Student: Which surface of the target does this nanobody cover?

Tutor: A patch of strands and an adjoining loop on ApaG, the Co2+/Mg2+ efflux protein from Bacteroidota. Every structure and outcome here comes from computation, not measurement.

Student: The target sequence is: MNTLTTSGVQISVRTDFRSDLSEITKSSYFHNYQVQIQNTNSFPIQLKTRDWYIFDSLNEDRYVRGAGVVGEYPILKPGESFQYTSGCDLRSEIGYMKGFYTFINLLDGNLFEAVVPDFRLEYPAKLN

The starting binder is: EVQLVESGGGVVQPGGSLRLSCAASGFTIKSYVNYWYRQAAGIERELIASISVRGIPYYVDSVKGRFTISRDNSENTMYLQMNSLRAEDTGLYYCAAETPYFMLSGVDYWGQGTLVTVSS

Predicted starting complex, target first:
């Protein structure tokens, strides 16, 4: 699990390879990623957007910008946390993701970014 | 075939109400994040409201308290109840669906739009 705090927002990521959702013989490698977001600022914040960069070693890079996360826009008071799970499909046995979330400071209305720690997505071939 | 079909648009007086419907076929609407977007003439589509897979609604400030998003899973249909309509609510209203399992692809399905005109 990788953790990073930027702009007073602590972001932790855990990943799981999903053999049940993958088709290895068709070069389809599905991973879940679980994100925990904790507001360590003294002011309330709200998540507005996400930006993801996906690096798939045998495929072209992908970029995604989207509203909210899993259809939600959590408001986090000081010390509060939010957790969600989503997924990423790779064509390769190895890849990684990085990105950031954009929040609004609910006291002053200013937007700011918090960086997601880079995380690897690896097919566990040695488990055979 | 996958489709989203909006209905319920029309002409309404300021202060009036409309209920928009978004019927889904080819997939189960409750398994997706569902959105309503609005496009006024000359500007880009803007998010108005969403409902998560868990049923958690979200509204932008300009419609909060006036609009209500909902879903009827037995009819595979999403709704937008619009009350206290204003001239600035005039536009083309789109429903959309996005899978929560691949929040890396953006919106998966768009409807064709239904026109709402609030005449003053």
């Amino acid at each position: 699990m990788n953790t990073l705090t930027t702009s007073g927002v602590q972001i932790s990521v855990r990943t799981d390879f999903r053999s049940d959702l993958s088709e290895i013989t068709k070069s389809s490698y599905f991973h879940n990623y679980q994100v925990q977001i904790q507001n360590t600022n003294s002011f309330p914040i709200q998540l507005k957007t996400r930006d993801w960069y996906i690096f798939d070693s045998l495929n072209e890079d992908r970029y995604v910008r989207g509203a909210g996360v899993v259809g939600e826009y959590p408001i986090l008071k000081p010390g509060e946390s939010f957790q969600y799970t989503s997924g990423c499909d790779l064509r390769s046995e190895i890849g990684y993701m990085k990105g950031f979330y954009t929040f609004i400071n609910l006291l002053d209305g200013n937007l700011f970014e918090a960086v997601v720690p880079d995380f690897r997505l690896e097919y566990p071939a040695k488990l055979n | 075939e996958v489709q989203l079909v909006e209905s319920g648009g029309g002409v309404v007086q300021p202060g009036g109400s409309l209920r928009l419907s978004c019927a889904a076929s080819g997939f189960t609407i409750k398994s997706y994040v569902n959105y309503w977007y609005r496009q006024a003439a000359g500007i880009e589509r803007e998010l108005i409201a969403s409902i998560s897979v868990r049923g958690i609604p979200y509204y932008v400030d300009s419609v909060k308290g006036r609009f209500t998003i909902s879903r009827d899973n037995s009819e595979n249909t999403m709704y937008l109840q619009m009350n206290s309509l204003r001239a600035e609510d005039t536009g083309l209203y789109y429903c959309a669906a996005e899978t929560p399992y691949f929040m890396l692809s953006g919106v998966d399905y768009w409807g064709q739009g239904t026109l709402v005109t609030v005449s003053s």

Numbering runs sequentially along each chain, without an antibody scheme, and every swap is in the binder.

In CDR2, Arg54 forms a salt bridge with target Glu72, while Tyr58 hydrogen-bonds to target Lys48 and rests against target Tyr73. Would glycine in place of Arg54 and lysine in place of Tyr58 make binding weaker or stronger?

Tutor: Weaker, by prediction. The variant has no reliable pose, so its contacts cannot show which swap matters.

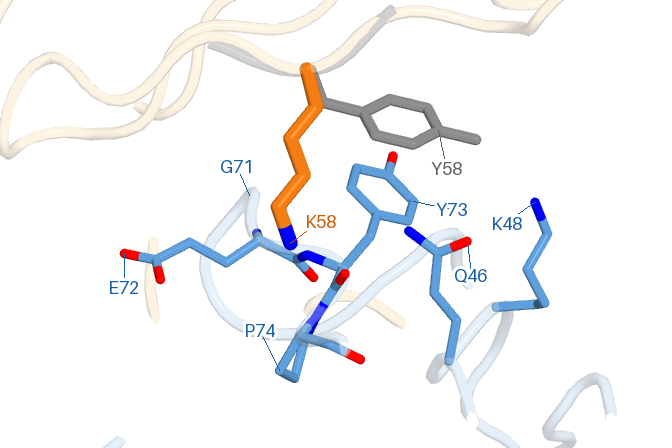
Lysine (orange) in place of Tyr58 (gray), overlaid on the earlier pose near target Lys48 and Tyr73 (blue). Here and below, any dashes link polar atoms that lie close in one sampled model; the text follows the consensus of the predictions, so the two can differ.

Student: Binder Ile56 only grazes target Glu72. Does lysine in place of Ile56, with tryptophan in place of Tyr58, hold the target more tightly?

Tutor: Seemingly not; the predicted grip loosens. No dependable pose emerges to explain why.

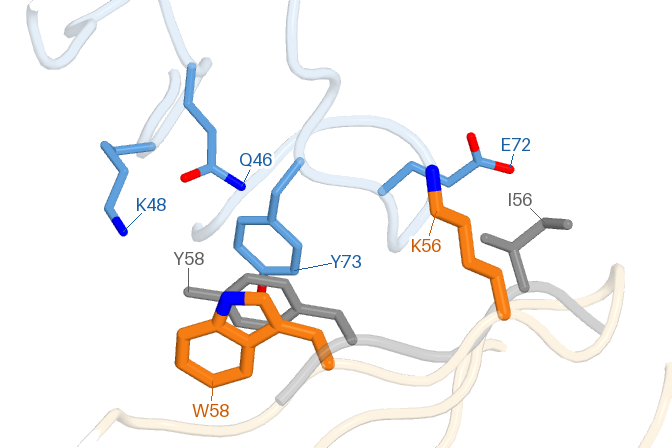
Tryptophan in place of Tyr58 and lysine in place of Ile56, near target Lys48, Glu72 and Tyr73.

Student: In CDR3, Tyr101 shares a backbone-to-backbone hydrogen bond with target Gly87. Is binding better with arginine in place of Tyr101 and leucine in place of Tyr58?

Tutor: No, it is predicted to be worse. The binder's placement is again uncertain, and the start remains the running best.

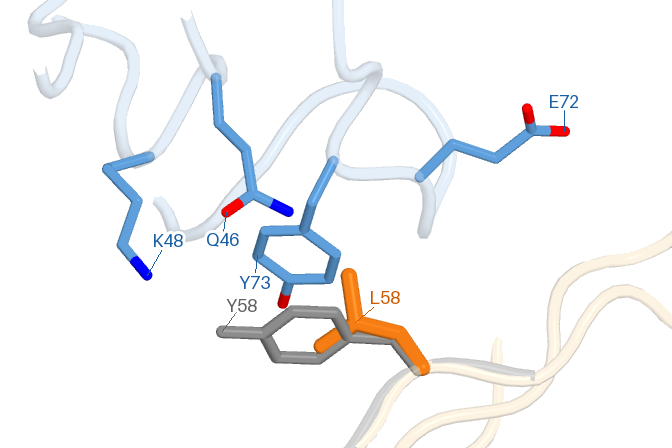
Leucine in place of Tyr58, overlaid on the earlier pose near target Lys48 and Tyr73.

Student: Leu104 in CDR3 lies against target Trp52, Ile54, Cys88 and Met97. Does serine in its place bind more tightly or more loosely?

Tutor: Far more tightly, as modelled, and this becomes the running best. Serine keeps those contacts except Trp52 and hydrogen-bonds to the backbone of target Gly87, while binder Met103 gains contact with target Val69. A small hydroxyl-bearing side chain probably fits closely enough to reach that backbone.

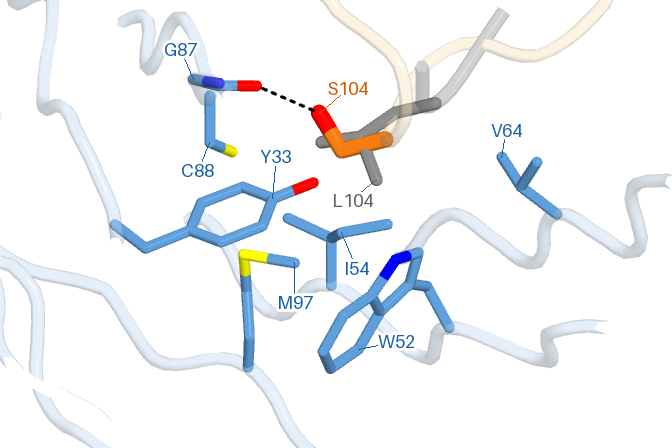
Serine in place of Leu104, among target Trp52, Ile54, Gly87, Cys88 and Met97.

Student: With phenylalanine in place of that Ser104, would the binder hold on more firmly?

Tutor: No, far less firmly, by prediction. The ring touches target Ile54, Gly87 and Cys88, but the hydrogen bond and the Met97 contact disappear. As with leucine, hydrophobic bulk seems a poor substitute for the hydroxyl.

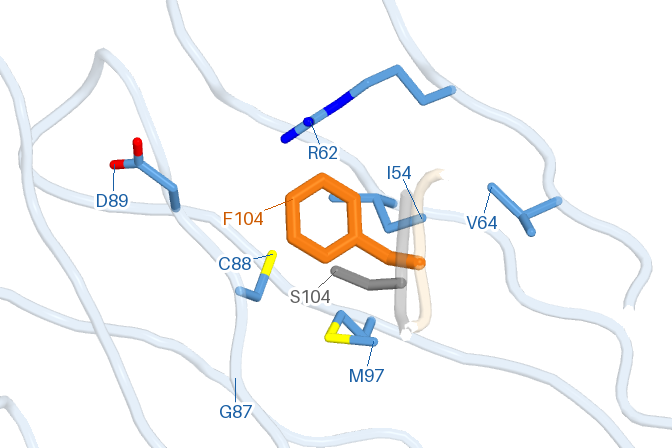
Phenylalanine in place of Ser104, near target Ile54, Gly87 and Cys88.

Student: Neighboring Ser105 just brushes target Arg62 and Val64. Suppose arginine takes its place. Is the binder poorer?

Tutor: No, it is predicted to be better, and the swap carries forward. Arginine forms a salt bridge with target Asp89, likely because it has the reach and positive charge that serine lacks.

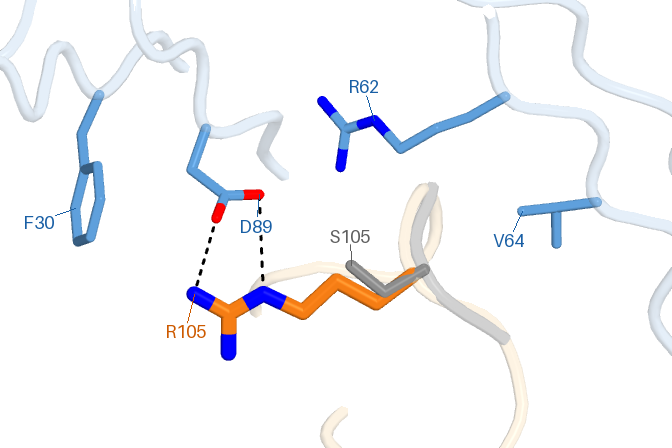
Arginine in place of Ser105, near target Arg62, Val64 and Asp89.

Student: Would phenylalanine in place of Tyr101, the backbone partner of target Gly87, make binding weaker or stronger?

Tutor: Probably neither; the predictions are roughly equal, so tyrosine stays. The backbone bond persists, suggesting the hydroxyl adds little.

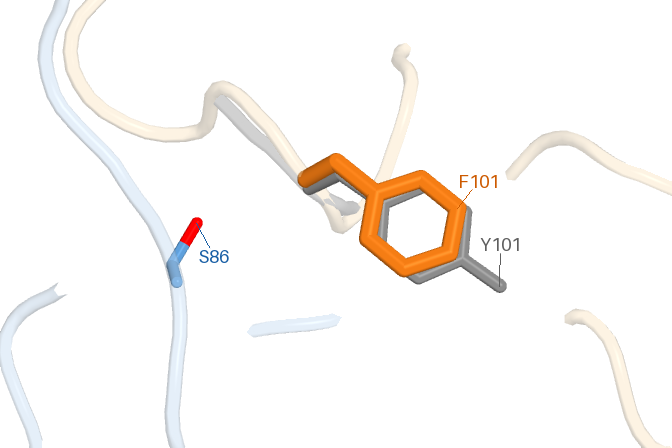
Phenylalanine in place of Tyr101, beside target Ser86.

Student: Ser52 in CDR2 sits against target Gly71. Does phenylalanine in its place, with isoleucine in place of Tyr58, tighten the hold?

Tutor: Seemingly not; the computed grip loosens greatly. A ring might crowd the target's loop, but with paired swaps and no trustworthy pose, that is conjecture.

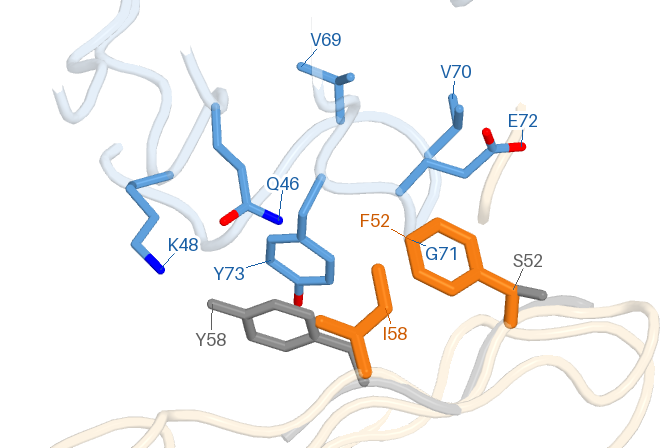
Phenylalanine in place of Ser52 and isoleucine in place of Tyr58, overlaid on the earlier pose near target Lys48, Gly71 and Tyr73.

Student: Phe102 in CDR3 touches target Phe30. Is binding better with leucine in place of Phe102 and isoleucine in place of Tyr58?

Tutor: No, far worse in the prediction. Leucine touches target Phe30, Gly87, Cys88 and Asp89, and its backbone bonds to target Ser86. Isoleucine still meets target Tyr73 but lacks the Lys48 bond, and binder Leu47 leaves target Ala67. Those losses may outweigh the added contacts.

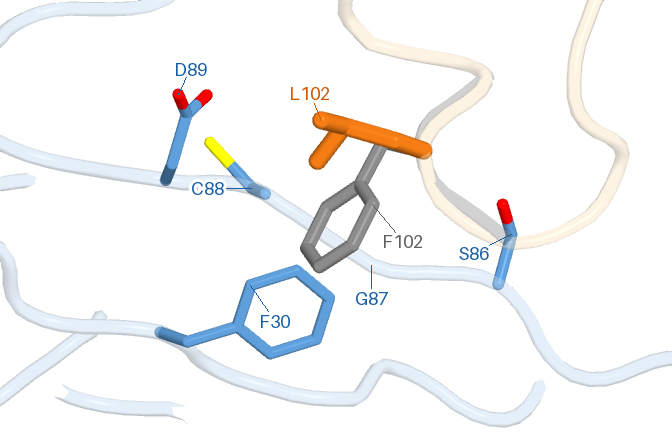
Leucine in place of Phe102, near target Phe30, Ser86 and Asp89.

Student: Consider glutamate in place of both Tyr58 and Tyr101, partners of target Lys48 and Gly87 respectively. Does that variant bind more tightly or more loosely?

Tutor: More loosely, as modelled. Contact with target Tyr73 and the Gly87 bond survive, but the Lys48 bond goes, and binder Leu47 loses target Ala67 and Tyr73. An opposite charge alone apparently fails to engage that lysine.

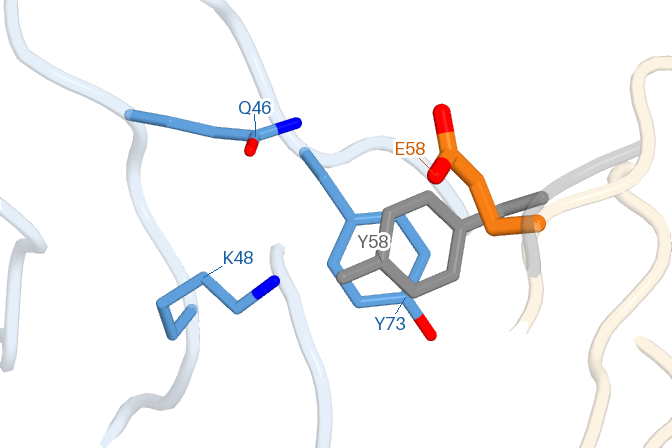
Glutamate in place of Tyr58, near target Gln46, Lys48 and Tyr73.

Student: Lys30 in CDR1 has no consistent target contact. With serine in its place, would the hold be firmer?

Tutor: No, it is expected to be about as firm, so lysine stays. Serine makes no lasting contact either, which probably explains it.

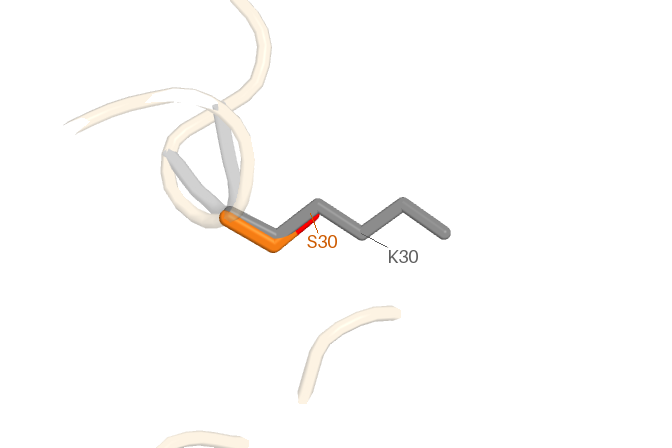
Serine in place of Lys30, with no target residue close enough to draw.

Student: Met103 in CDR3 lies against target Arg50, Val69, Val70 and Ser86, its backbone hydrogen-bonding to that arginine and serine. Suppose histidine takes its place. Is the binder poorer?

Tutor: Yes, poorer by prediction. Histidine keeps those contacts and adds hydrogen bonds to target Arg50 and the Val70 backbone, so the contacts don't explain it. Perhaps flexible, nonpolar methionine fits better.

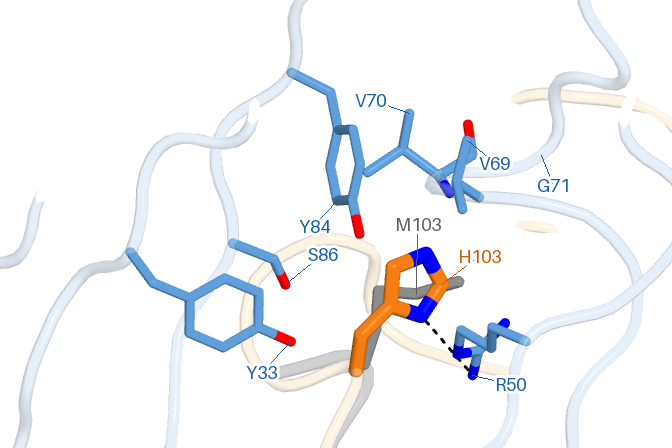
Histidine in place of Met103, among target Arg50, Val69, Val70 and Ser86.

Student: Tyr35 in CDR1 lightly touches target Ala67 and Tyr73. Would arginine in its place make binding weaker or stronger?

Tutor: Much weaker, the prediction says, with no reliable pose. A positive charge near target Arg50 might be unwelcome, or the tyrosine might support the binder's own loops.

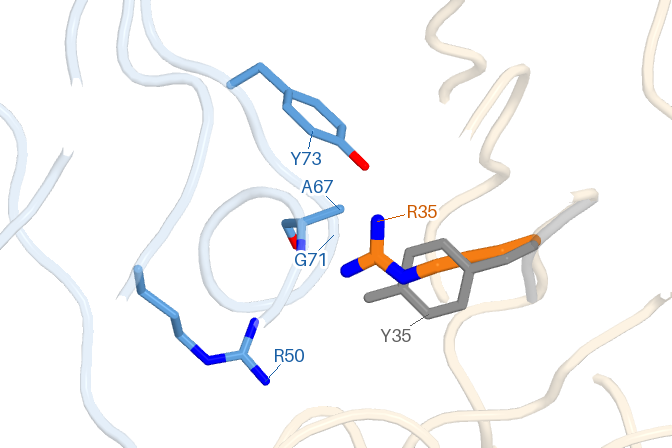
Arginine in place of Tyr35, overlaid on the earlier pose near target Arg50, Ala67 and Tyr73.

Student: In the running best, neither Asn34 in CDR1 nor Ile56 in CDR2 steadily touches the target. Does leucine in place of Asn34, with serine in place of Ile56, grip more tightly?

Tutor: Seemingly yes; predicted binding improves, and both swaps carry forward. Neither new residue makes steady contact, so the effect may be indirect, through loop shape, and cannot be assigned to either alone.

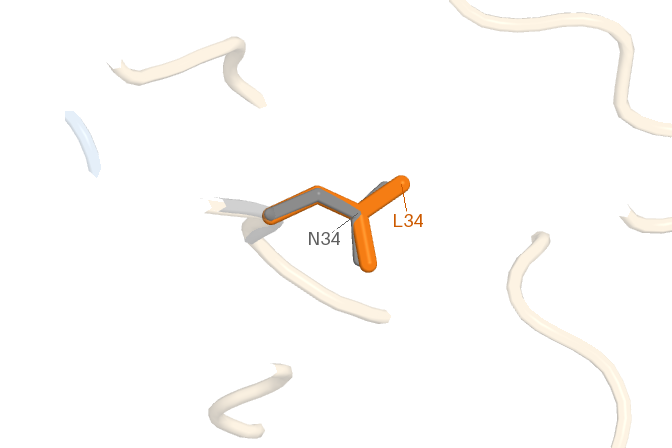
Leucine in place of Asn34, with no target residue close enough to draw.

Student: Gly106 in CDR3 skims target Arg50 and Val64. Is binding better with glutamate in its place?

Tutor: No, it is computed to be far worse. Glutamate only grazes target Val64, and binder Arg105 now sits near the like-charged target Arg62. Glycine may allow a loop shape that avoids this repulsion.

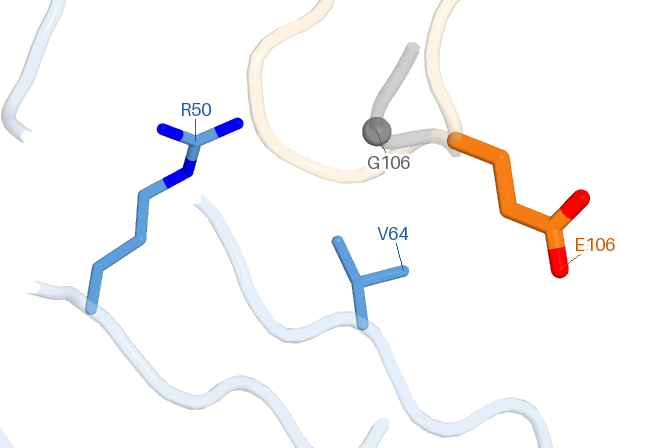
Glutamate in place of Gly106, near target Arg50 and Val64.

Student: Binder Tyr58 still bonds to target Lys48 and rests on target Tyr73. Does isoleucine in its place, alone, bind more tightly or more loosely?

Tutor: Far more loosely, by prediction. The Tyr73 contact remains but the hydrogen bond vanishes, suggesting that tyrosine's ring holds its hydroxyl just where it is needed. Losing this could also contribute to the earlier results involving position 58.

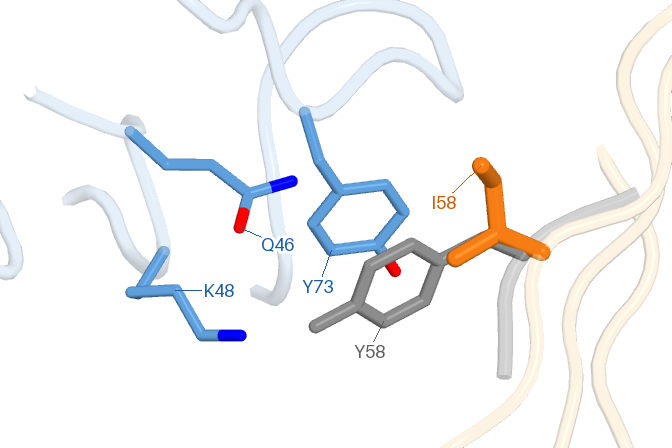
Isoleucine in place of Tyr58, near target Gln46, Lys48 and Tyr73.

Student: Which variant is best overall?

Tutor: The one with leucine in place of Asn34, serine in place of both Ile56 and Leu104, and arginine in place of Ser105. It has a confidently modelled interface and is predicted to bind far better than the start.

Its sequence is: EVQLVESGGGVVQPGGSLRLSCAASGFTIKSYVLYWYRQAAGIERELIASISVRGSPYYVDSVKGRFTISRDNSENTMYLQMNSLRAEDTGLYYCAAETPYFMSRGVDYWGQGTLVTVSS

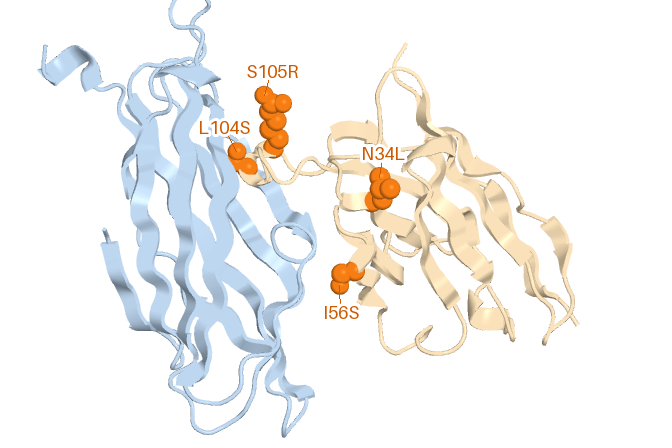
The final complex, with the target pale blue, the binder pale orange and side chains that differ from the start as orange spheres.

Student: What does this target want from a binder?

Tutor: The predictions favor a CDR3 whose backbone, at Pro100, Tyr101 and Met103, hydrogen-bonds to the target's strands around Arg50, Ser86 and Gly87. They favor methionine over histidine at 103, a small hydrogen-bonding side chain at 104, arginine at 105 to reach target Asp89, and glycine over glutamate at 106. Either tyrosine or phenylalanine serves at 101. Binder Glu98 pairs with target Arg50 and binder Phe102 meets target Phe30, though no variant isolates either.

Elsewhere, they favor binder Tyr58 spanning target Lys48 and Tyr73, along with the binder's Tyr35 and its Leu34 and Ser56 together. They argue against replacing Tyr58, putting hydrophobic bulk at 104, or introducing arginine at 35 or glutamate at 106.